Q: A tyrosine stands out from a helical face of the mRNA interferase RelE, with a second tyrosine close by. How does this nanobody meet that face?

RelE target: MTIYSLDIPEVVRDELYALDYSVAERFVKKLRKILHNPHVPKNKLRGLPNCYKIKLRDDGIRGVYQVHDQEITVLLIAVCKRDKSAVYETAKDRL

Starting nanobody: QVQLVESGGGLVQPGRSLRLSCAASGYSKPPFGMAWYRQAPGKQRELVASILVSVITNYADSVKGRFTISRDNGKNTVYLQMNSLKPEDTAVYYCNVNDSDYWGQGTQVTVSS

The two are predicted to dock like this:
């Protein structure tokens, strides 16, 4: 059983810091589950290599992560509130 | 203005326990991440333990199974429970918030006969 490591760059940590603590906690709990099986075909993003969306529907939070199978690592690329297009454009700029 | 105040250090015999505390003030909401580092004389500061919100913890290999990081969300306080202390754990222990460059004075832990 392989559990992926989580890598959160400083710019993404700042995005998480801006959330209410309880929202951030729910997001990180969802990330923890994803680390057990990060390849989720229905969430795969076209045009961004090995990237997937993650969302907290009730909180209006969207994120993008990238799976690095060789390093067994999930890299969190962007997190934002509300605007779906904003998070995808932000992820493109950071890749 | 942010302040980090570490406490709970002391001189103890090998095999004993200590509990370190770090009060983080100047934050309007609970910090996302908190961590403990240590620095022994002549060595670089090293990560000992970290906690993201209250969900994901990480430990240096040298302390796994002996040390436990925890936090009190209502007090902006992070703790380090240190069991089965060894002379190699002797160091100044520092807490850190959100992987910042800001450091308090630290608390000395000395494990010696």
């Amino acid at each position: 059983m392989t559990i992926y490591s989580l890598d959160i760059p400083e710019v993404v940590r700042d995005e998480l810091y801006a959330l209410d603590y309880s929202v951030a906690e729910r997001f990180v709990k969802k990330l923890r589950k994803i680390l057990h099986n990060p390849h989720v075909p229905k969430n795969k993003l076209r045009g961004l290599p090995n990237c997937y969306k993650i969302k907290l529907r009730d909180d209006g939070i969207r994120g993008v992560y990238q799976v690095h199978d060789q390093e067994i690592t999930v890299l969190l690329i962007a997190v934002c509130k509300r605007d779906k297009s904003a998070v995808y454009e932000t992820a493109k700029d950071r890749l | 203005q942010v302040q980090l105040v570490e406490s709970g250090g002391g001189l103890v015999q090998p095999g004993r326990s200590l509990r370190l505390s770090c009060a983080a003030s100047g934050y309007s909401k609970p910090p996302f991440g908190m961590a403990w580092y240590r620095q022994a004389p002549g060595k670089q500061r090293e990560l000992v333990a970290s906690i993201l919100v209250s969900v994901i913890t990480n430990y240096a290999d040298s302390v796994k199974g002996r040390f436990t990081i925890s936090r009190d969300n209502g007090k902006n306080t992070v703790y380090l429970q240190m069991n089965s202390l060894k002379p190699e754990d002797t160091a100044v222990y520092y807490c850190n918030v959100n992987d910042s460059d800001y450091w308090g004075q630290g608390t000395q832990v000395t494990v010696s006969s």

A: Its CDR1 and CDR3 loops gather around target Tyr17, while CDR1, CDR2 and the framework meet target Tyr21. CDR2 also covers target Val28 and Arg32. Numbering is sequential along each chain, with no antibody scheme. All structures and binding effects here are computed predictions, not experimental findings. Each candidate is built on and compared with the reference, the best design so far.

Q: Binder Lys29 in CDR1 rests against target Tyr17 and hydrogen-bonds to the backbone of Tyr17 and Leu19. Is K29L likely to strengthen binding?

A: No, it probably weakens it, and no reliable pose emerges. Leucine lacks the amino group that donates those bonds, which may explain the loss.

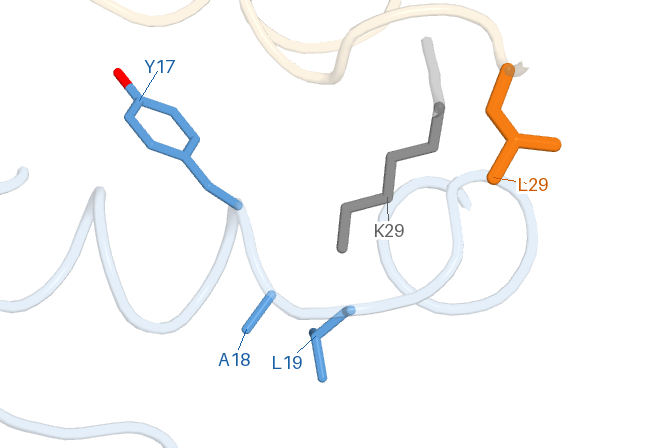
K29L beside target Tyr17, Ala18 and Leu19, with the old side chain gray, the new one orange and target residues blue. Dashes in these pictures mark polar contacts in a single prediction; the discussion ignores those that don't recur across predictions.

Q: K29Y+F32W replaces that lysine and binder Phe32, which touches target Ile8, Leu16, Tyr17, Ala24 and Val28. Does it improve recognition?

A: No, predicted recognition worsens greatly, and the pose is uncertain. Lost lysine bonds or crowding by the larger rings could be responsible.

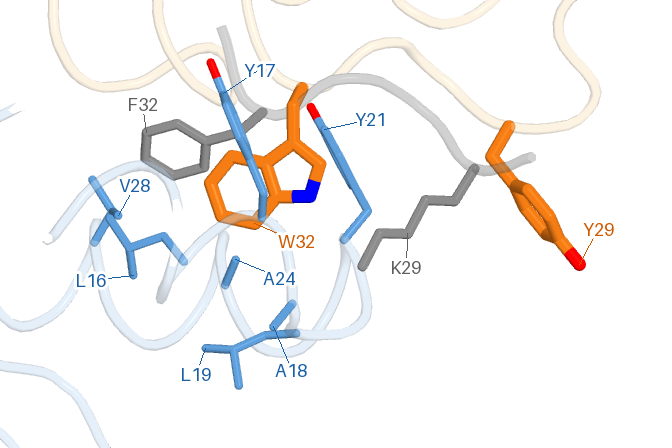
F32W and K29Y near target Leu16, Tyr17, Tyr21 and Val28.

Q: In CDR2, Val53 contacts target Tyr21, Ala24, Glu25 and Val28, while Ile56 contacts target Val28 and Arg32. Does F32E+V53E+I56T sacrifice binding strength?

A: Yes, much of the predicted strength goes, along with any dependable pose. Burying carboxylates against a largely nonpolar patch is probably costly, though no single replacement can be blamed.

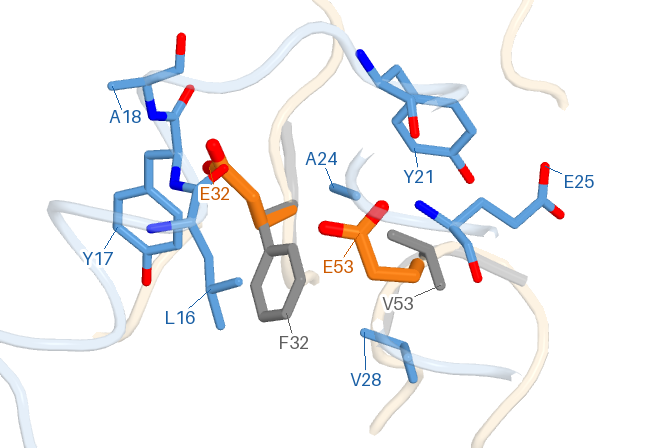
F32E and V53E laid onto the earlier pose, near target Tyr17, Tyr21, Glu25 and Val28.

Q: Binder Val55 lies against target Val28, Lys29 and Arg32, its backbone hydrogen-bonding to that arginine. Does V55D represent an improvement?

A: No, a large predicted regression, without a trustworthy pose. Despite the positive charges nearby, this spot seems to suit nonpolar contact with target Val28 and the hydrocarbon stems of the basic residues.

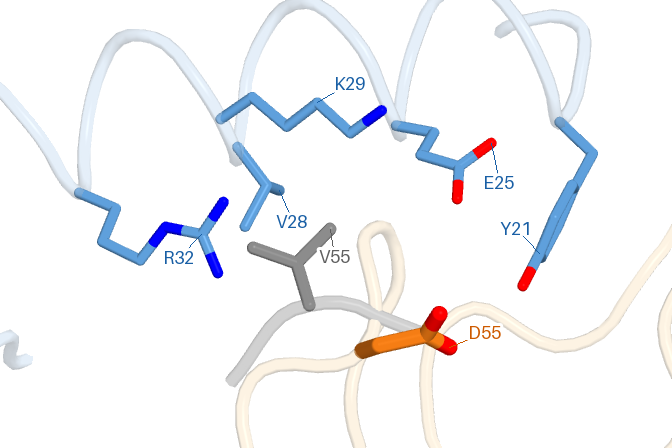
V55D laid onto the earlier pose, beside target Val28, Lys29 and Arg32.

Q: F32H+L52K alters the binder's well-packed phenylalanine and CDR2's Leu52, which just grazes target Ile8. Might this make a weaker binder?

A: Yes, a far weaker one is predicted, and its placement is unclear. Both replacements bring polarity toward a hydrophobic surface, plausibly giving up water without finding partners.

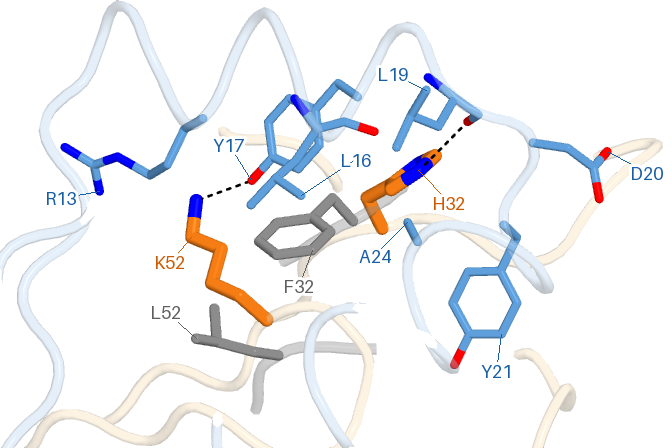
F32H and L52K near target Arg13, Leu16, Tyr17 and Tyr21.

Q: Ser54 in CDR2 only brushes target Tyr21 and Glu25. What's the binding verdict on S54N?

A: Favorable: stronger predicted binding, so it becomes the reference. Asn54 itself hardly reaches target Tyr21, but framework Asn73 gains a hydrogen bond to target Glu25, and the backbone of binder Gly74 gains one to Tyr21. The benefit may be indirect, through how the neighboring framework settles.

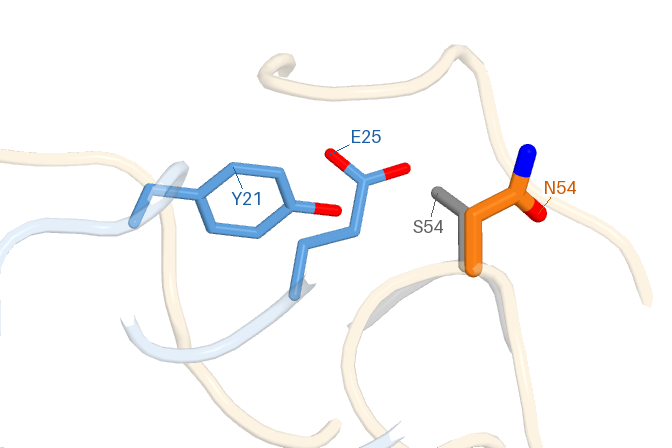
S54N beside target Tyr21 and Glu25.

Q: Pro30 in CDR1 leans on target Tyr21, which binder Asn54 skims. Is P30V+N54Y likely to strengthen binding?

A: No, it probably weakens it severely. With no reliable pose, contacts cannot explain why. Losing proline's rigidity and adding a bulky ring are both possible causes.

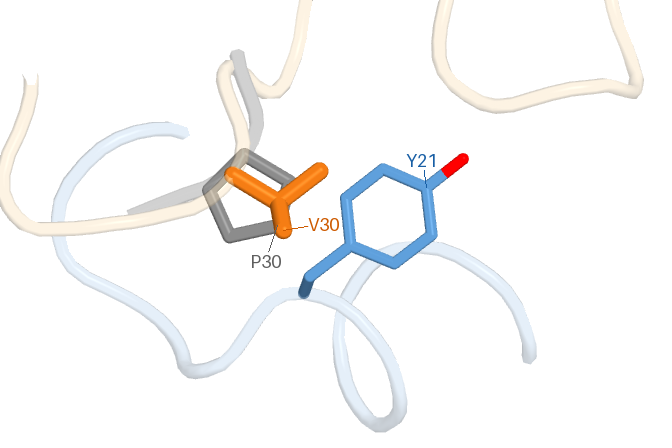
P30V beside target Tyr21.

Q: Binder Lys29 now bonds to the backbone of target Tyr17 and Ala18, while binder Val55 and Ile56 cover target Val28 and Arg32. Does K29G+V55Y+I56F confer better recognition?

A: No, modelled recognition is far worse. Binder Phe56 additionally reaches target Leu6 and Leu35, but Gly29 makes no lasting contact, and Tyr55 keeps its packing without the backbone bond to target Arg32. The extra nonpolar contact apparently cannot offset the lost hydrogen bonds.

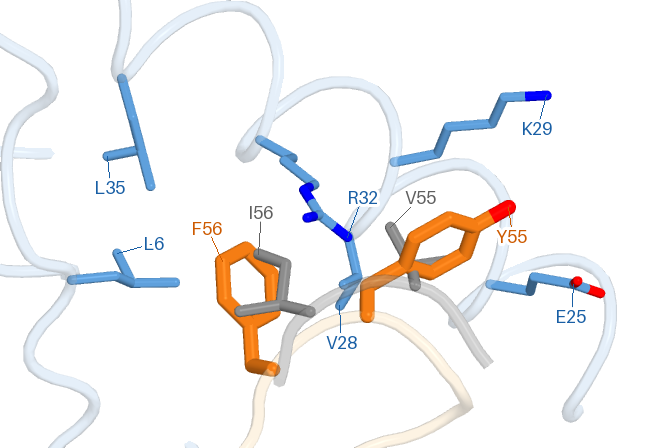
V55Y and I56F near target Leu6, Val28, Arg32 and Leu35.

Q: Gly33 in CDR1 has no stable contact, and binder Leu52 lightly touches target Leu6, Ile8 and Val28. Does G33N+L52F sacrifice strength?

A: No, predicted strength improves, and both replacements enter the reference. Asn33 settles against target Tyr17, and Phe52 against target Arg13, Leu16, Tyr17 and Val28. Filling underused space probably helps, although their contributions cannot be separated.

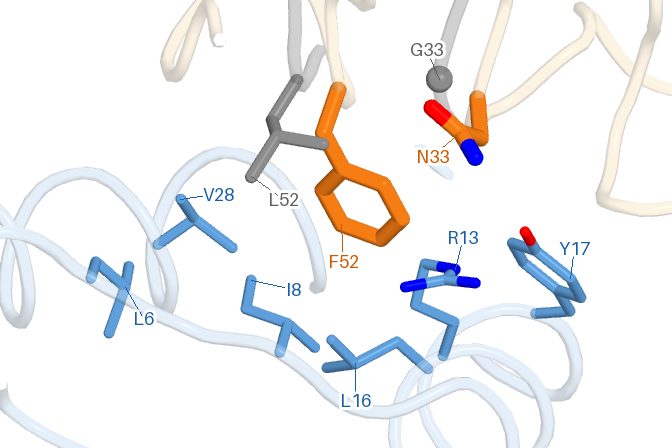
L52F and G33N near target Arg13, Leu16, Tyr17 and Val28.

Q: Binder Pro30 still meets target Tyr21, and Phe32 now spans target Leu16, Tyr17, Asp20, Tyr21 and Ala24. CDR3's Asp99 forms a salt bridge with target Arg13 and a hydrogen bond with Tyr17, but sits near Glu10 and Asp14. Is P30K+F32I+D99T an improvement?

A: No, predicted binding is neither better nor worse, so the reference stands. The new Lys30 keeps contact with target Tyr21, Ile32 touches target Tyr17, Tyr21 and Ala24, and Thr99 retains the Tyr17 bond. Relief from acidic repulsion may balance the lost salt bridge and packing.

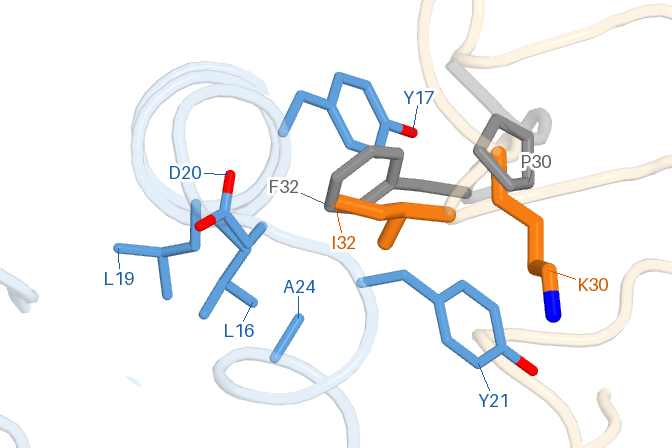
F32I and P30K near target Tyr17, Tyr21 and Ala24.

Q: Binder Val53 and Val55 line the target helix from Tyr21 to Arg32, and CDR3's Asn98 touches target Tyr17. Would V53L+V55D+N98D make a weaker binder?

A: Yes, much weaker in the prediction. Asp55 forms a salt bridge with target Arg32 but loses its backbone bond and its contact with target Val28 and Lys29. Leu53 leaves target Glu25, while Asp98 stays on Tyr17. Together with V55D alone, this suggests that a charge pair is a poor substitute for valine's fit.

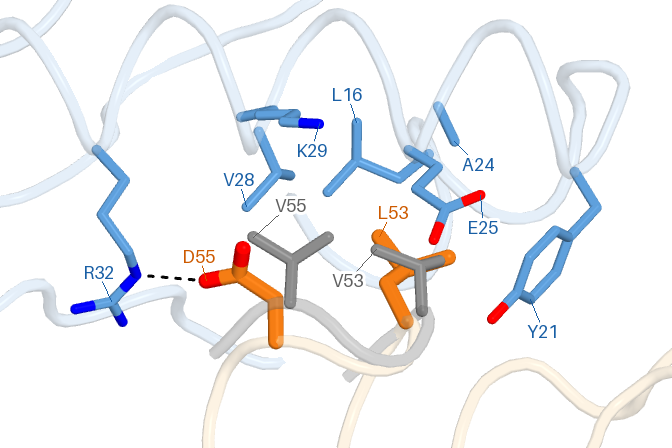
V53L and V55D near target Tyr21, Val28 and Arg32.

Q: F32I+F52L+D99T changes three binder residues touching target Tyr17, with both phenylalanines also on Leu16 and the aspartate paired with Arg13. What's the verdict?

A: Favorable: binding is expected to strengthen, and this becomes the reference. Ile32 meets target Tyr17, Tyr21 and Ala24, and Leu52 meets target Leu16 and Val28. Thr99 lies against target Arg13 and hydrogen-bonds to Tyr17, bringing no negative charge near Glu10 and Asp14. Since F32I and D99T also occur in the neutral candidate, leucine at 52 may suit them better than phenylalanine does.

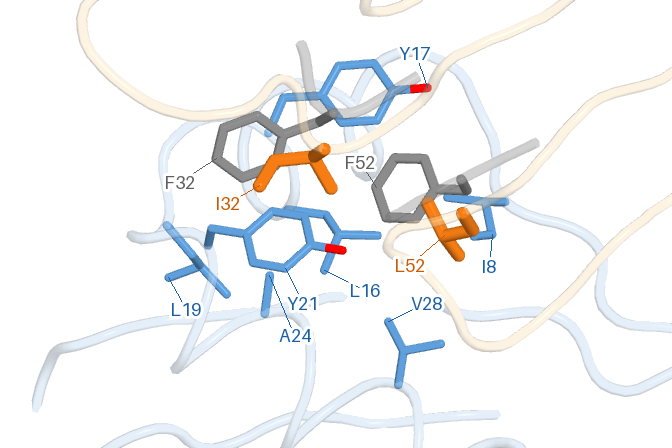
F32I and F52L near target Leu16, Tyr17, Ala24 and Val28.

Q: With binder Pro30 still against target Tyr21, is P30K alone likely to strengthen binding?

A: No, it is probably neutral, and proline stays. Lysine touches the same ring, presumably through its hydrocarbon stem. This candidate differs from the earlier neutral one only in having Leu52, yet matches a better reference, which supports leucine in this setting.

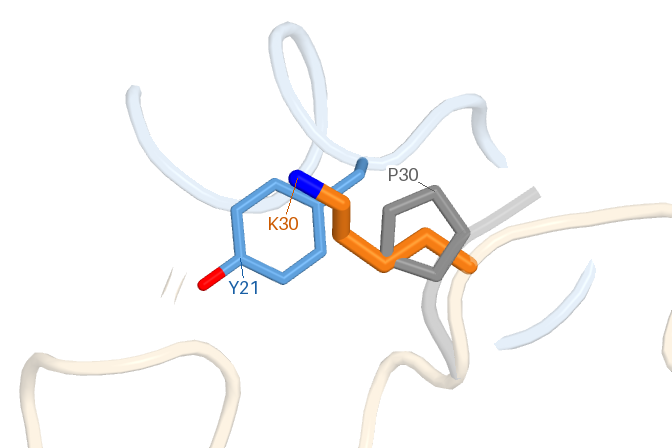
P30K beside target Tyr21.

Q: Binder Asn98 rests on target Tyr17. Does N98I improve recognition?

A: No, computed recognition falls sharply. Ile98 contacts target Arg13 instead, binder Asn33 leaves Tyr17, and binder Ile32 trades Tyr21 and Ala24 for Leu16. The branched, nonpolar side chain seems to shift the binder's seating around both tyrosines.

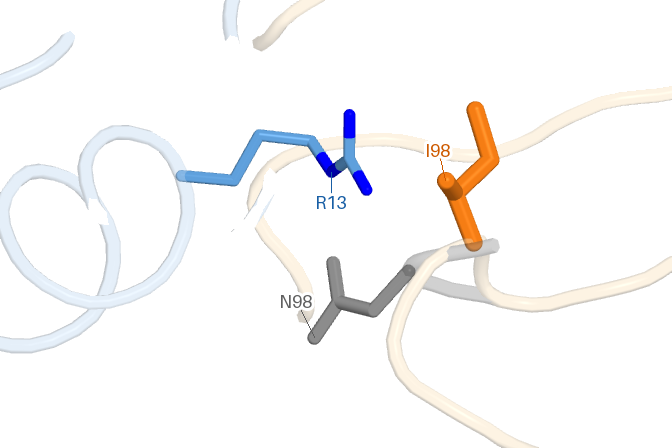
N98I beside target Arg13, with the old binder laid onto the new pose.

Q: Binder Lys29 bonds to the target backbone at Tyr17 and Leu19, Leu52 covers target Leu16 and Val28, and Thr99 meets target Arg13 and Tyr17. Does K29L+L52F+T99S sacrifice strength?

A: Yes, the predicted loss is large. Phe52 spreads over target Ile8, Arg13, Leu16 and Tyr17, and Ser99 keeps the Tyr17 bond while losing Arg13. Leu29 has no persistent contact. The missing lysine bonds probably contribute, since K29L also hurts alone.

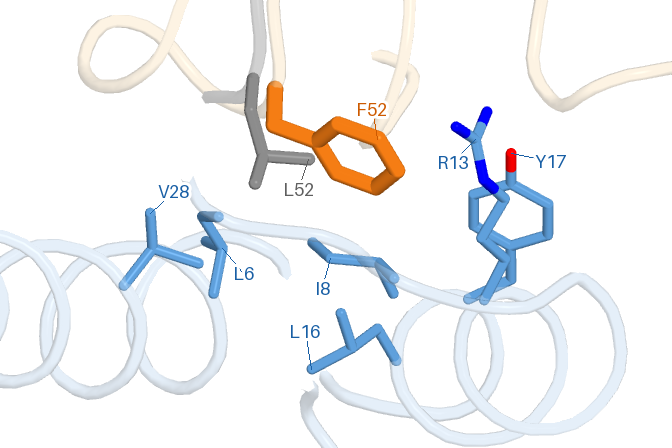
L52F near target Ile8, Arg13, Leu16 and Tyr17.

Q: Binder Pro30 contacts target Tyr21, Pro31 scarcely reaches it, and Ile56 sits on target Val28 and Arg32. Does P30H+P31A+I56T represent an improvement?

A: No, a steep predicted regression with no settled pose. Removing both prolines may loosen CDR1, and threonine offers less nonpolar surface than isoleucine.

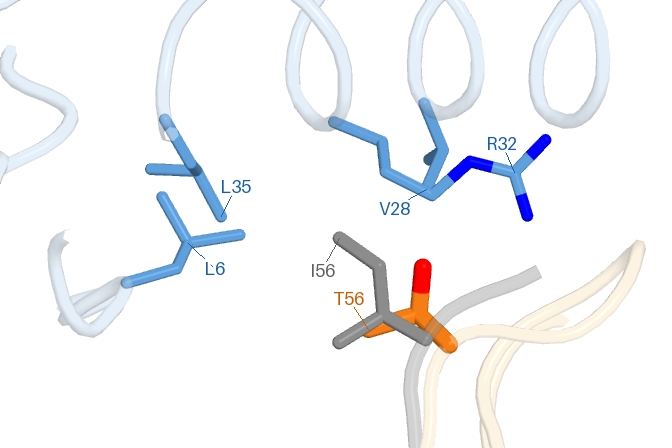
I56T laid onto the earlier pose, near target Leu6, Val28, Arg32 and Leu35.

Q: Binder Ile32 fits among target Tyr17, Tyr21 and Ala24, with binder Asn98 also on Tyr17. Can you tell me whether I32Y+N98D makes a weaker binder?

A: Yes, it is modelled as weaker. Tyr32 adds hydrogen bonds to the target backbone at Tyr17, Leu19 and Tyr21, and Asp98 still touches Tyr17. However, binder Lys29 loses its Leu19 bond and binder Asn33 its Tyr17 contact. The new tyrosine may compete with the lysine, though the added charge could also matter.

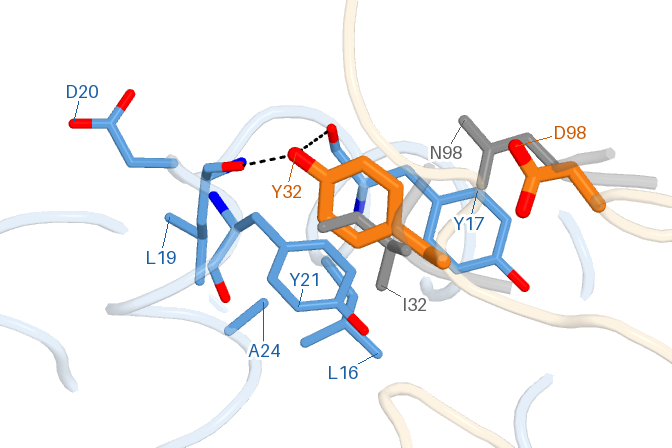
I32Y and N98D near target Tyr17, Leu19 and Tyr21.

Q: Asp101 in CDR3 has no consistent contact with the target. What's the verdict on D101S?

A: Indifferent: no real change is predicted, and the reference stays. Serine does not engage the target either, which probably explains the tolerance.

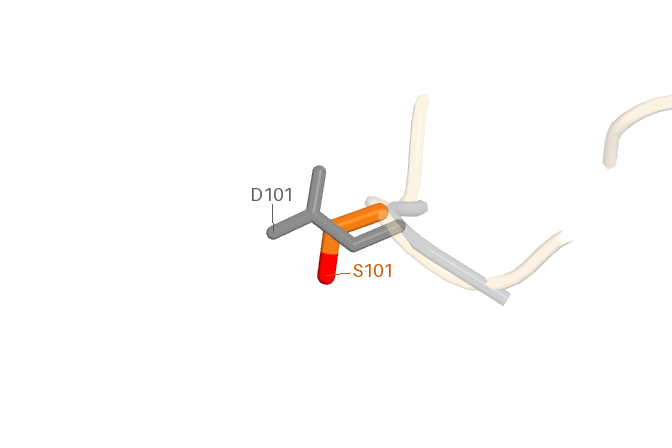
D101S, with no target residue close enough to be drawn.

Q: V53I+V55F+N98G replaces the two binder valines on target Val28 and the asparagine on target Tyr17. Is it likely to strengthen binding?

A: No, it probably weakens it greatly, and the pose is unresolved. Larger CDR2 side chains may crowd the helix, while glycine removes a side chain that meets Tyr17.

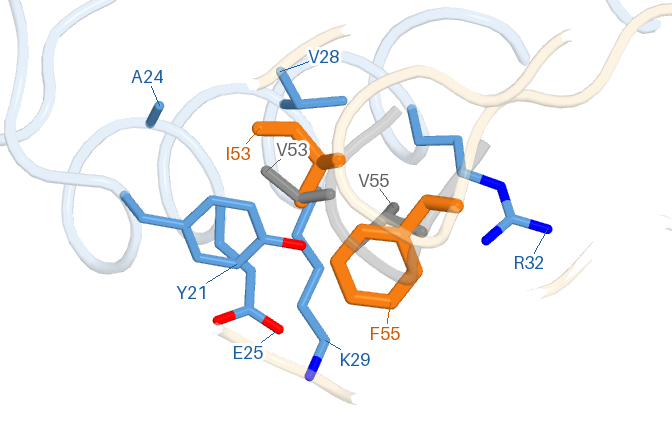
V53I and V55F near target Tyr21, Ala24, Val28 and Arg32.

Q: Which design comes out best overall?

A: The reference carrying F32I+G33N+S54N+D99T, with position 52 back at leucine. Its predicted binding is far better than the starting design's, and its interface is modelled with confidence.

Its sequence: QVQLVESGGGLVQPGRSLRLSCAASGYSKPPINMAWYRQAPGKQRELVASILVNVITNYADSVKGRFTISRDNGKNTVYLQMNSLKPEDTAVYYCNVNTSDYWGQGTQVTVSS

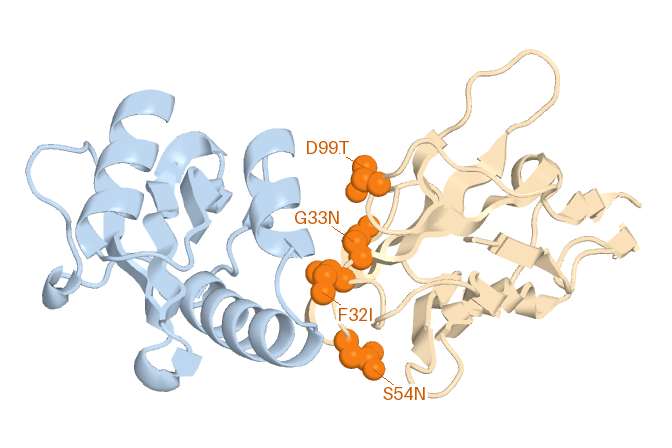
The final complex, with the target pale blue, the binder pale orange and side chains that differ from the start as orange spheres.

Q: So what does this target want from a binder?

A: The predictions favor a close fit around target Tyr17 and Tyr21. On the binder, that means Lys29 donating hydrogen bonds to the target backbone, a nonpolar residue such as Ile32 between the rings, and neutral polar Asn33, Asn98 and Thr99 around Tyr17. They also favor aliphatic Leu52, Val53, Val55 and Ile56 around target Val28, keeping the backbone bond to target Arg32, with binder Asn54 apparently helping indirectly. Binder position 30 tolerates lysine, and 101 tolerates serine.

They disfavor losing binder Lys29, or placing aspartate at 55 or isoleucine at 98. Charges at 32, 52 or 53 and aromatic rings at 55 or 56 also look risky, although that evidence comes only from combined replacements.